# Designing a minibinder against an OsmC family protein

The target is an OsmC family protein, or possibly one domain of it, from unclassified Acidithiobacillales. Its binding site combines a largely hydrophobic helical surface with neighboring loops and a short stretch of strand.

Target sequence: MSRRVFRLRLEARYQEPENLIAELEAQSEEEGQWREFVLGPAVPGFLIFVYAIANCQHQNLRLGATECGLALDMADGLVEVVTDAAWRMESLHVRFEAQLRSGRATREDVDHVIARMRGCPVSVNLADIPDVEISVRLI

Starting binder, 65 residues: SDVDFANMTAEQFAAWLRENGYDDIAEKLGRLIEAYEKEGPKAPTDEQAEDLAQIFQVFFKAMQQ

Modelled complex:
């Protein structure tokens, strides 16, 4: 009864050079209801925490892809955090799908991007979470 | 503890930060909120991304106590 699930979605479009972010939108979901995420004084503090995770993961995806010479068109990311009644994190699932403007990502490219996302300063501090999944698809 | 991190707003978290000696982090949070309110969601600058990471680290440590 005290398990909590938080979901935040980032949607991005990019432009040249170096995958500069042209548009960024954020939405949050709580118990099945999506709404625009607004970073304001009344926002629940825990959503700032989830937003910081999402932002850090997205930045490392973007920079990792750029290091691989990949040109991104758009990306869609979902971050899900589950906590227990004491607000201890039970799981963190990060899933991004990014579309390339052209060409194809190699397995080595995907591995590099995932490694960058796992090395994000925010992610490194989450070692105590029993269930962490970070994935990306470059299509 | 009197602090309910689960239900506090960003404003209440900033107040907690100041009360607990994290004035610089509270200022960073305030600037991020102000920028968001004025311009909406934008790609964070490198500085803003670092500020978010610092805010996260303090918030995460507070939740573990």
């Amino acid at each position: 009864m005290s398990r909590r699930v938080f979901r935040l979605r980032l949607e991005a479009r990019y432009q040249e050079p170096e995958n500069l972010i042209a548009e960024l939108e954020a939405q949050s979901e709580e118990e099945g209801q999506w709404r625009e995420f607004v970073l304001g004084p009344a926002v629940p503090g825990f959503l700032i925490f989830v937003y910081a995770i999402a932002n850090c993961q997205h930045q490392n995806l973007r920079l990792g892809a750029t290091e691989c010479g990949l040109a991104l068109d758009m990306a869609d990311g979902l971050v899900e955090v589950v906590t227990d009644a004491a607000w201890r994190m039970e799981s963190l699932h990060v899933r991004f799908e990014a579309q390339l403007r052209s060409g194809r990502a190699t397995r080595e490219d995907v591995d590099h991007v995932i490694a960058r996302m796992r090395g994000c300063p925010v992610s490194v501090n989450l070692a105590d979470i029993p269930d962490v999944e970070i994935s990306v698809r470059l299509i | 503890s009197d602090v309910d991190f689960a239900n506090m707003t960003a404003e209440q978290f900033a107040a907690w930060l100041r009360e607990n000696g994290y004035d610089d982090i509270a200022e960073k949070l305030g600037r991020l909120i102000e920028a968001y309110e004025k311009e909406g969601p934008k790609a964070p600058t490198d500085e803003q991304a670092e500020d978010l990471a610092q805010i996260f680290q303090v918030f995460f440590k507070a939740m573990q106590q």

Every structure and outcome here is computed, and none has been confirmed by experiment.

At the start, binder residues 8 to 11 and the binder's second helix lie against the target loop spanning Phe37 to Pro44, while its third helix covers the surface around target Phe49. Each round applies a few script-chosen replacements to the running best.

1. Q: Is Leu29Met + Lys42Ile + Phe56Ile worth making?

A: Probably not; binding is predicted to fall sharply, and the starting design stays. Binder Phe56 originally rests against target Phe49, Ile53, Val122 and Leu126, and binder Leu29 against target Ile48. Reshaping both may spoil the hydrophobic fit, but the variant cannot be placed reliably, so its contacts are unknown.

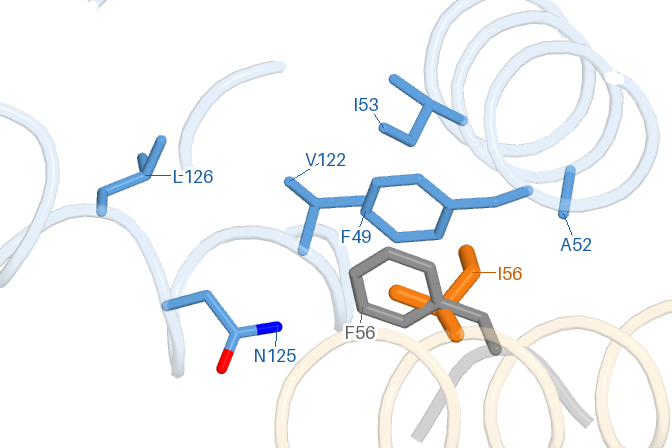
Phe56Ile, with the old side chain in gray, the new one in orange and target residues including Phe49, Ile53 and Val122 in blue. Only one of the repeated predictions is pictured each time, with dashes for its possible hydrogen bonds; the discussion ignores those that don't recur across predictions.

2. Q: Does Ala10Val + Glu11Met + Leu52Ser sacrifice binding strength?

A: Yes, much of the predicted strength is lost, and the set is dropped. Beforehand, binder Ala10 and Glu11 form backbone hydrogen bonds with target Pro41, and binder Leu52 meets target Tyr51 and Asn55. Valine might crowd the loop, and serine gives up hydrophobic surface, though no dependable pose emerges to check either idea.

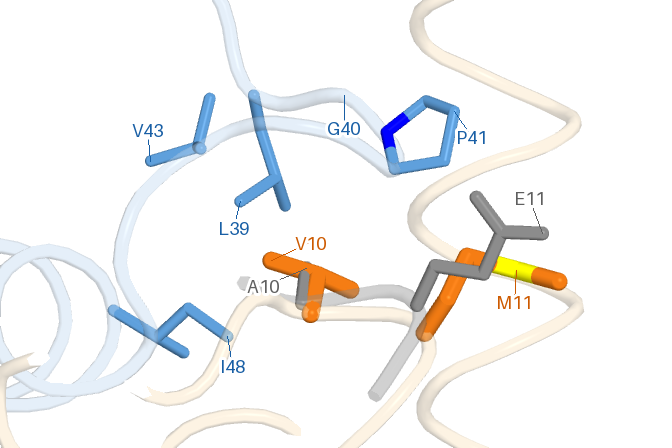
Ala10Val + Glu11Met beside target Gly40, Pro41 and Val43.

3. Q: What does Ala6Leu + Leu52Ala + Phe59Tyr do to binding?

A: It severely impairs modelled binding, so the start remains the running best. There, binder Ala6 touches target Trp87, and binder Phe59 lies on target Gly45, Phe46 and Phe49. Shortening binder Leu52 is again a suspect, but without a trustworthy arrangement of the chains, the cause stays open.

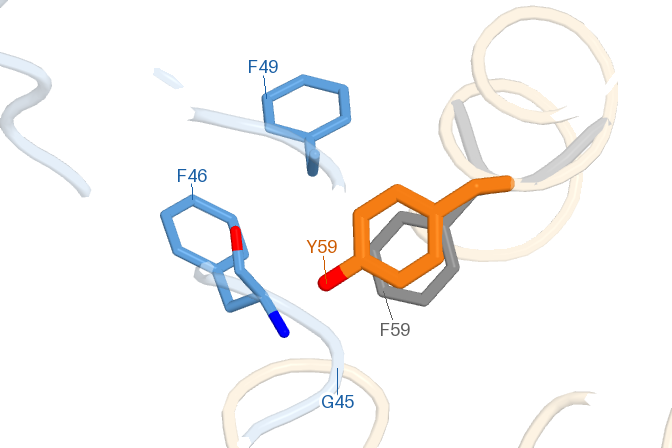
Phe59Tyr laid onto the earlier design's pose, with target Gly45, Phe46 and Phe49.

4. Q: What consequence does Ala6Gly + Ala49Asn have for binding?

A: Predicted binding becomes stronger, and both replacements are kept. Binder Gly6 only grazes target Phe46 and Trp87, as binder Asn49 does target Asn55 and Gln59. The benefit may be indirect: hydrogen bonds appear from binder Asp4 to target Trp87 and from binder Asp46 to target Gln59.

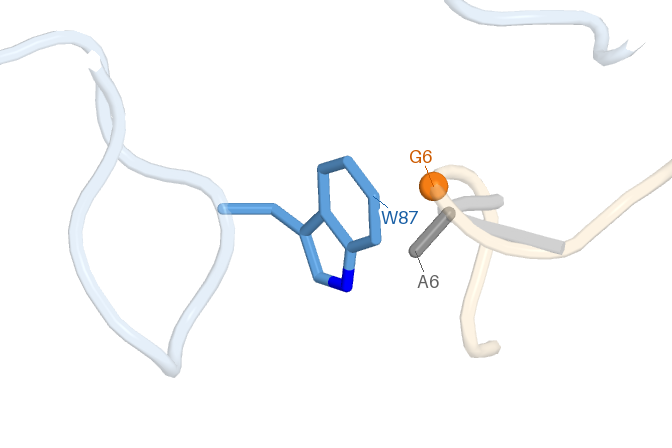
Ala6Gly next to target Trp87.

5. Q: Does Ile33Ser + Lys42Arg + Ala43Met weaken binding?

A: Yes, greatly in the prediction, and the set is discarded. Binder Ile33 covers target Leu39, Gly40 and Pro41, whereas serine offers just a hydrogen bond to the backbone of that leucine, probably a poor trade for nonpolar packing. Binder Arg42 makes little contact, and binder Met43 keeps target Ile21 but loses Leu24.

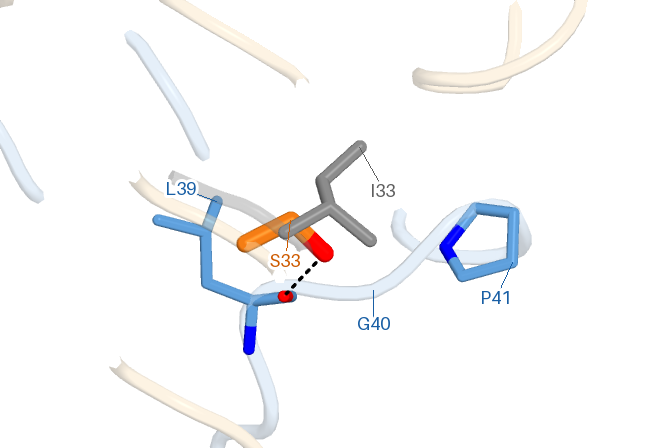
Ile33Ser with target Leu39, Gly40 and Pro41.

6. Q: Is Leu32Ile + Lys42Ile worthwhile for the binder?

A: Probably not; binding is expected to fall, so the running best stands. Before and after, binder position 32 merely brushes target Leu39, and binder position 42 skims target Tyr51. Binder Asp46 even gains a salt bridge with target Arg62, so the contacts do not explain the decline.

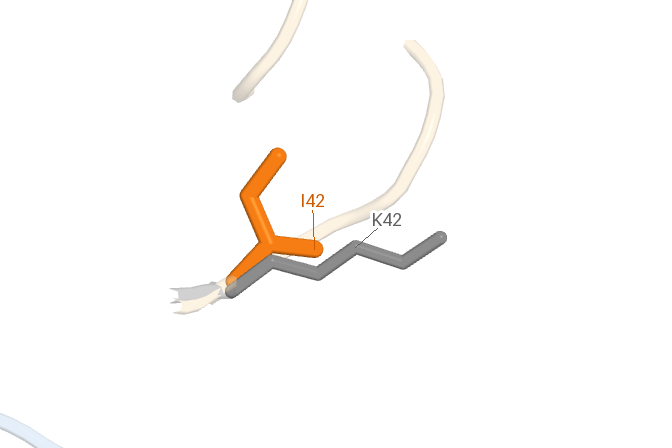
Lys42Ile, with no target residue near enough to draw.

7. Q: Does Met8Val + Pro41Lys give up binding strength?

A: No, computed strength is roughly preserved, though the pair is not adopted. Binder Val8 retains methionine's hydrogen bond to target Gly45, which runs between backbones and needs no particular side chain. Binder Lys41 reaches target Glu25, while binder Asp4 loses its bond to target Trp87.

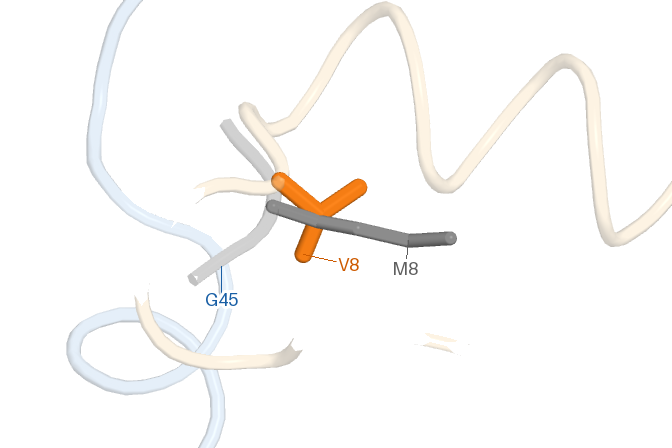
Met8Val beside target Gly45.

8. Q: How does Phe56Ala + Phe59Tyr affect binding?

A: It enhances predicted binding, and both replacements carry forward. Binder Ala56 still touches target Phe49 but gives up Ile53 and Val122. Binder Tyr59 preserves the old ring's packing and adds a hydrogen bond to the backbone of target Phe46. Less bulk may let the helix settle while tyrosine anchors it, though neither change is tested alone. Phe59Tyr also appears in round 3, so a losing set need not condemn every member.

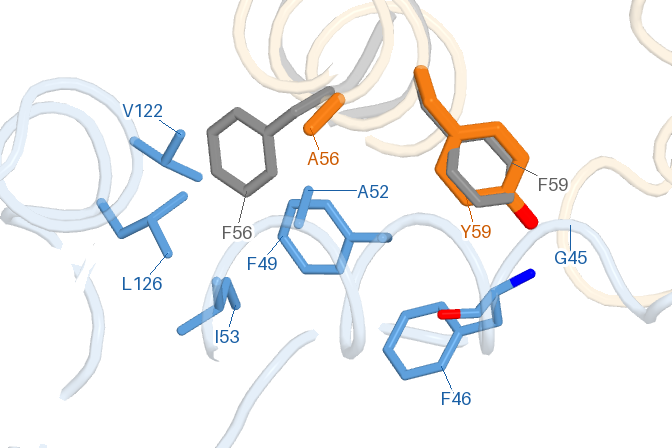
Phe56Ala + Phe59Tyr among target Gly45, Phe46, Phe49 and Val122.

9. Q: What follows for binding from Tyr36Trp + Phe60Tyr + Gln64Lys?

A: Modelled binding becomes stronger, and all three join the running best. Binder Trp36 trades a hydrogen bond to the backbone of target Phe37 for broader packing across target Phe37, Val38, Leu39 and Tyr51. Binder Tyr60 stays on target Phe49, Met89 and Leu126 and adds a hydrogen bond to target Asp128, with which binder Lys64 now forms a salt bridge. Both the wider ring and the pairing with this acidic rim plausibly help.

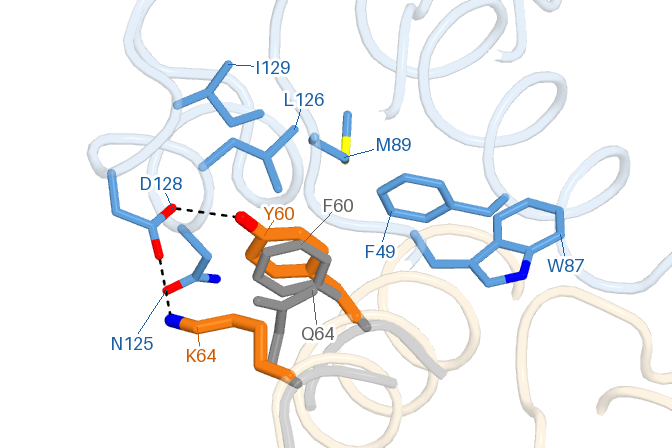
Phe60Tyr + Gln64Lys near target Phe49, Met89, Leu126 and Asp128.

10. Q: Does Gln12Glu + Glu39Tyr + Pro44Met weaken binding?

A: No, it is predicted to strengthen it, and the set is retained. Binder positions 12 and 39 have no lasting target contact in either form, and binder Met44 touches target Asn55 less than proline does. A shift nearby may be responsible, since binder Lys42 now hydrogen-bonds to the backbone of target Ala22, and binder Asn49 to target Asn55.

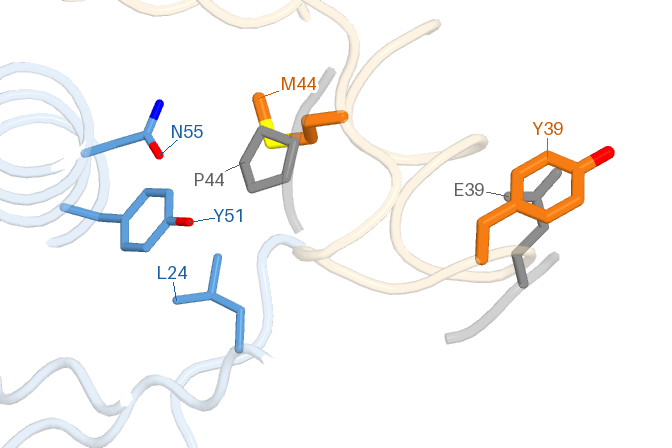
Pro44Met + Glu39Tyr with target Leu24, Tyr51 and Asn55.

11. Q: Would Met8Phe + Leu29Val + Met63Phe be worth it?

A: Probably not; a steep fall in binding is predicted, and nothing is kept. Binder Phe8 preserves the backbone bond to target Gly45, binder Val29 loses a faint contact with target Ile48, and binder Phe63 reaches target Trp87 as well as Phe46. These modest changes leave so large a drop unexplained.

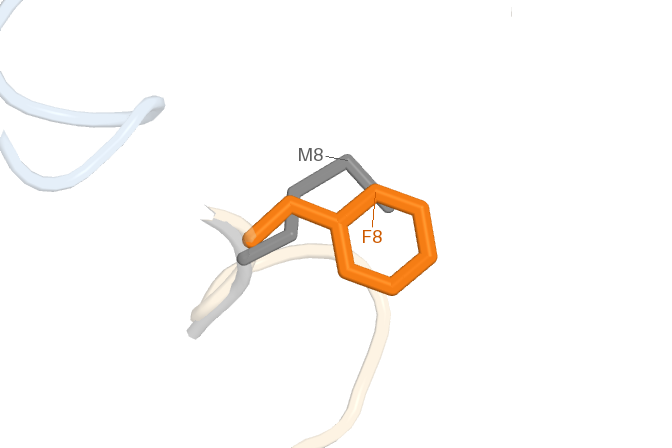
Met8Phe, with no target residue within drawing distance.

12. Q: Does Ala56Val + Tyr59Gln + Lys64Leu sacrifice binding strength?

A: Yes, the computed loss is large, and the running best is unchanged. Binder Gln59 bonds to the backbone of target Gly45 but lacks tyrosine's packing against target Phe46 and Phe49. Binder Leu64 cannot form the salt bridge with target Asp128, and binder Val56 leaves target Val122 for Ile48 and Ala52. The missing ring and charge are likely contributors.

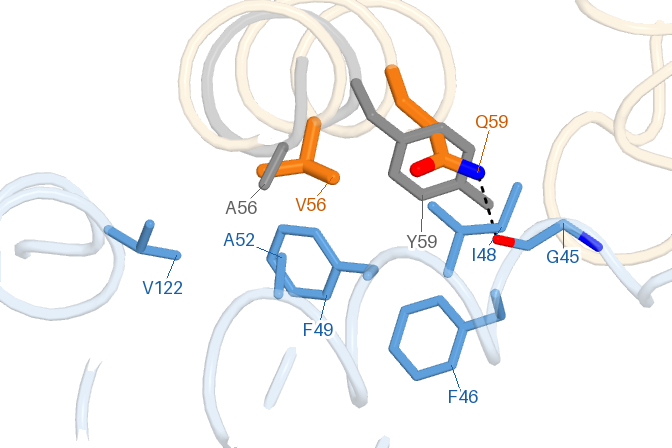
Ala56Val + Tyr59Gln beside target Gly45, Phe46, Ile48 and Phe49.

13. Q: What does Met44Leu + Asp46Phe + Ala56Glu do to binding?

A: It badly impairs predicted binding and is set aside. Binder Glu56 takes alanine's place against target Phe49 and Val122, where burying a negative charge is probably costly. Binder Leu44 gains packing with target Tyr51 and Asn55, and binder Phe46 with target Gln59 and Leu63, so extra contacts alone guarantee little.

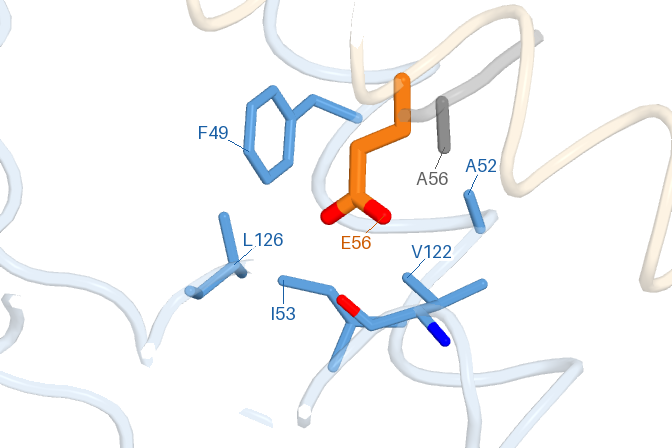
Ala56Glu among target Phe49, Ile53, Val122 and Leu126.

14. Q: What consequence does Ile33Phe + Tyr60Ile have for binding?

A: Essentially none is predicted, so the running best stays. Binder Phe33 covers target Leu39, Gly40 and Pro41 just as isoleucine does. Binder Ile60 holds on to target Phe49 and Met89 while losing Leu126 and the bond to Asp128. That bond may be dispensable, unless the two replacements offset each other.

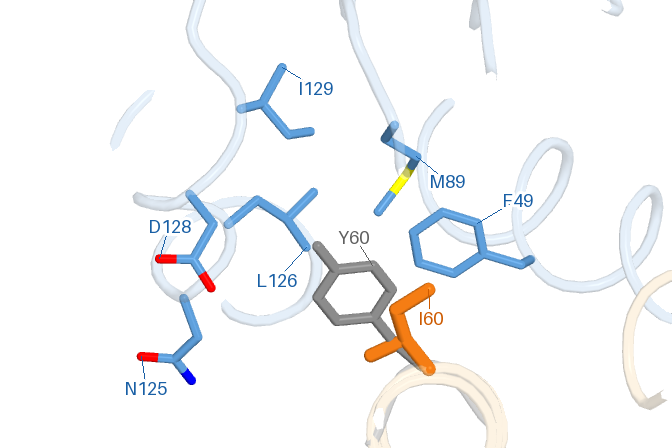
Tyr60Ile with target Phe49, Met89, Leu126 and Asp128.

15. Q: Does Thr9Ser + Lys42Glu + Leu52Val weaken binding?

A: No, modelled binding looks about the same, and the set is not carried forward. Binder Ser9 still meets target Ala42, and binder Val52 remains on target Tyr51 and Ala52. Binder Glu42 exchanges the bond to target Ala22 for contact with target Glu23 and Leu24. Valine apparently supplies enough hydrophobic surface to stand in for leucine.

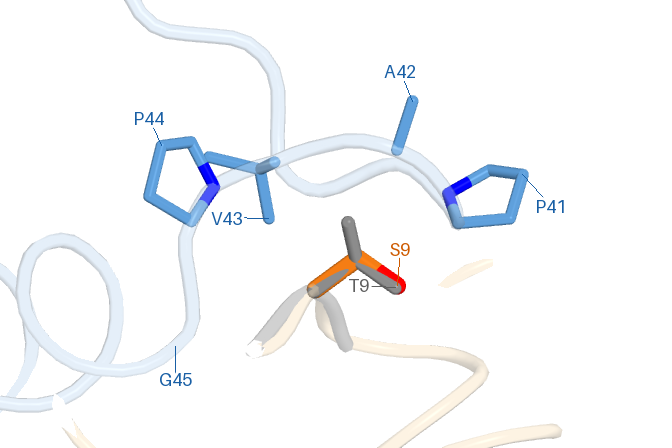
Thr9Ser beside target Pro41, Ala42 and Val43.

16. Q: Is Thr9Ser + Ala10Lys + Leu29Tyr worth adopting?

A: Probably not; binding is predicted to plunge, and the set is rejected. Binder Lys10 loses alanine's backbone bonds to target Pro41 and Val43, and binder Ser9 and Glu11 also let go of that loop. Binder Tyr29 only brushes target Ile48. Since Thr9Ser is tolerated in round 15, the added bulk at binder position 10 or 29 more likely dislodges the segment.

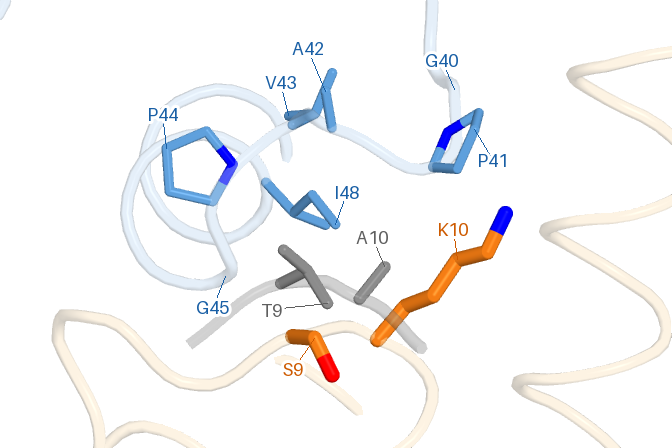
Ala10Lys + Thr9Ser alongside target Pro41, Ala42, Val43 and Ile48.

17. Q: Does Gly6Arg + Lys42Arg + Ala53His cost binding strength?

A: Yes, predicted strength drops, and the running best holds. Binder Arg42 keeps lysine's bond to the backbone of target Ala22, and binder Arg6 leans on target Trp87. Binder His53 presses on target Val122 while binder Ala56 loses target Phe49, hinting that the larger histidine may nudge the helix away.

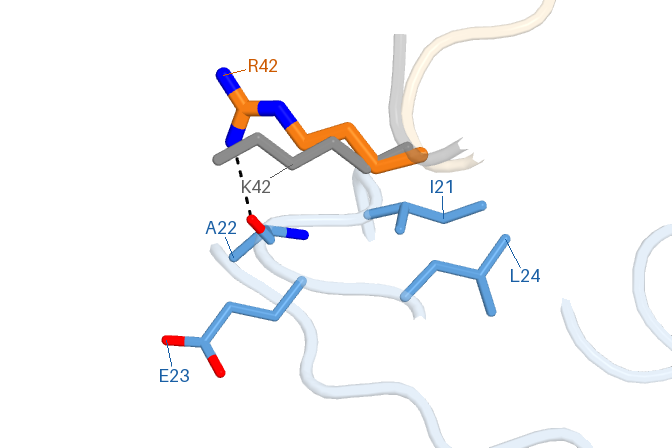
Lys42Arg near target Ile21, Ala22, Glu23 and Leu24.

18. Q: What does Gly6Val + Ala10Trp do to binding?

A: It impairs computed binding, so neither replacement is kept. Binder Val6 gains backbone bonds to target Gly45 and Phe46. Binder Trp10 reaches target Gly45 and Ile48 but loses the backbone bond to Val43. Binder Ile33 and Trp36 also shed some loop contacts, suggesting that fitting the new ring disturbs its neighbors.

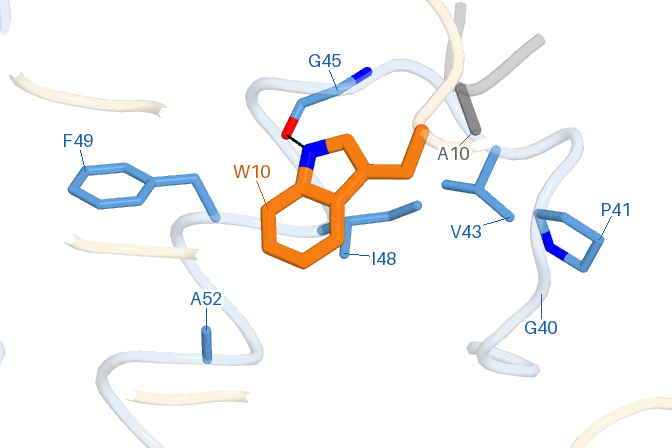
Ala10Trp with target Pro41, Val43, Gly45 and Ile48.

The best design overall comes from round 10 and is predicted to bind far better than the start. It carries Ala6Gly + Gln12Glu + Tyr36Trp + Glu39Tyr + Pro44Met + Ala49Asn + Phe56Ala + Phe59Tyr + Phe60Tyr + Gln64Lys, and its interface is modelled with confidence.

Final sequence: SDVDFGNMTAEEFAAWLRENGYDDIAEKLGRLIEAWEKYGPKAMTDEQNEDLAQIAQVYYKAMKQ

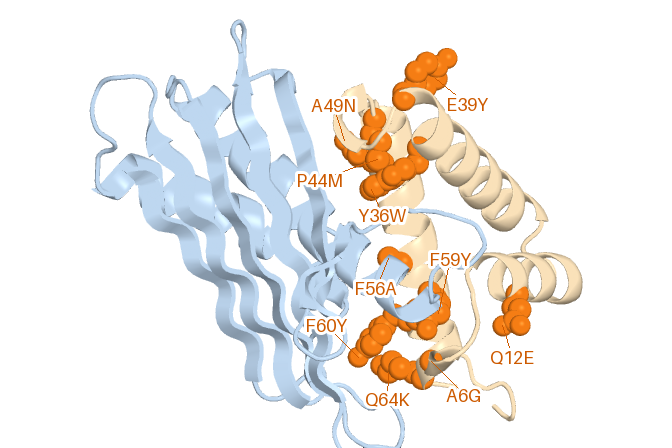
The final complex, with the target in pale blue, the binder in pale orange and side chains that differ from the start as orange spheres.

What does this target want from a binder? Because replacements always come in groups, each preference is an inference. Along the target loop around Pro41, the predictions favor backbone hydrogen bonds from binder positions 8, 10 and 11, with a small alanine at 10. They also favor a substantial hydrophobic side chain at binder position 33, isoleucine or phenylalanine, and a broad aromatic ring at 36.

Over target Phe46, Phe49 and Tyr51, the favored binder helix offers leucine or valine at 52, alanine at 56, tyrosine at 59 and hydrophobic packing from 60 and 63. Polar partners suit the edges, with binder Asn49 facing target Asn55 and binder Lys64 facing target Asp128.

The predictions argue against enlarging binder positions 6 and 10, cutting 33 or 52 down to a very small side chain, putting bulk or charge at 56, and removing the ring at 59.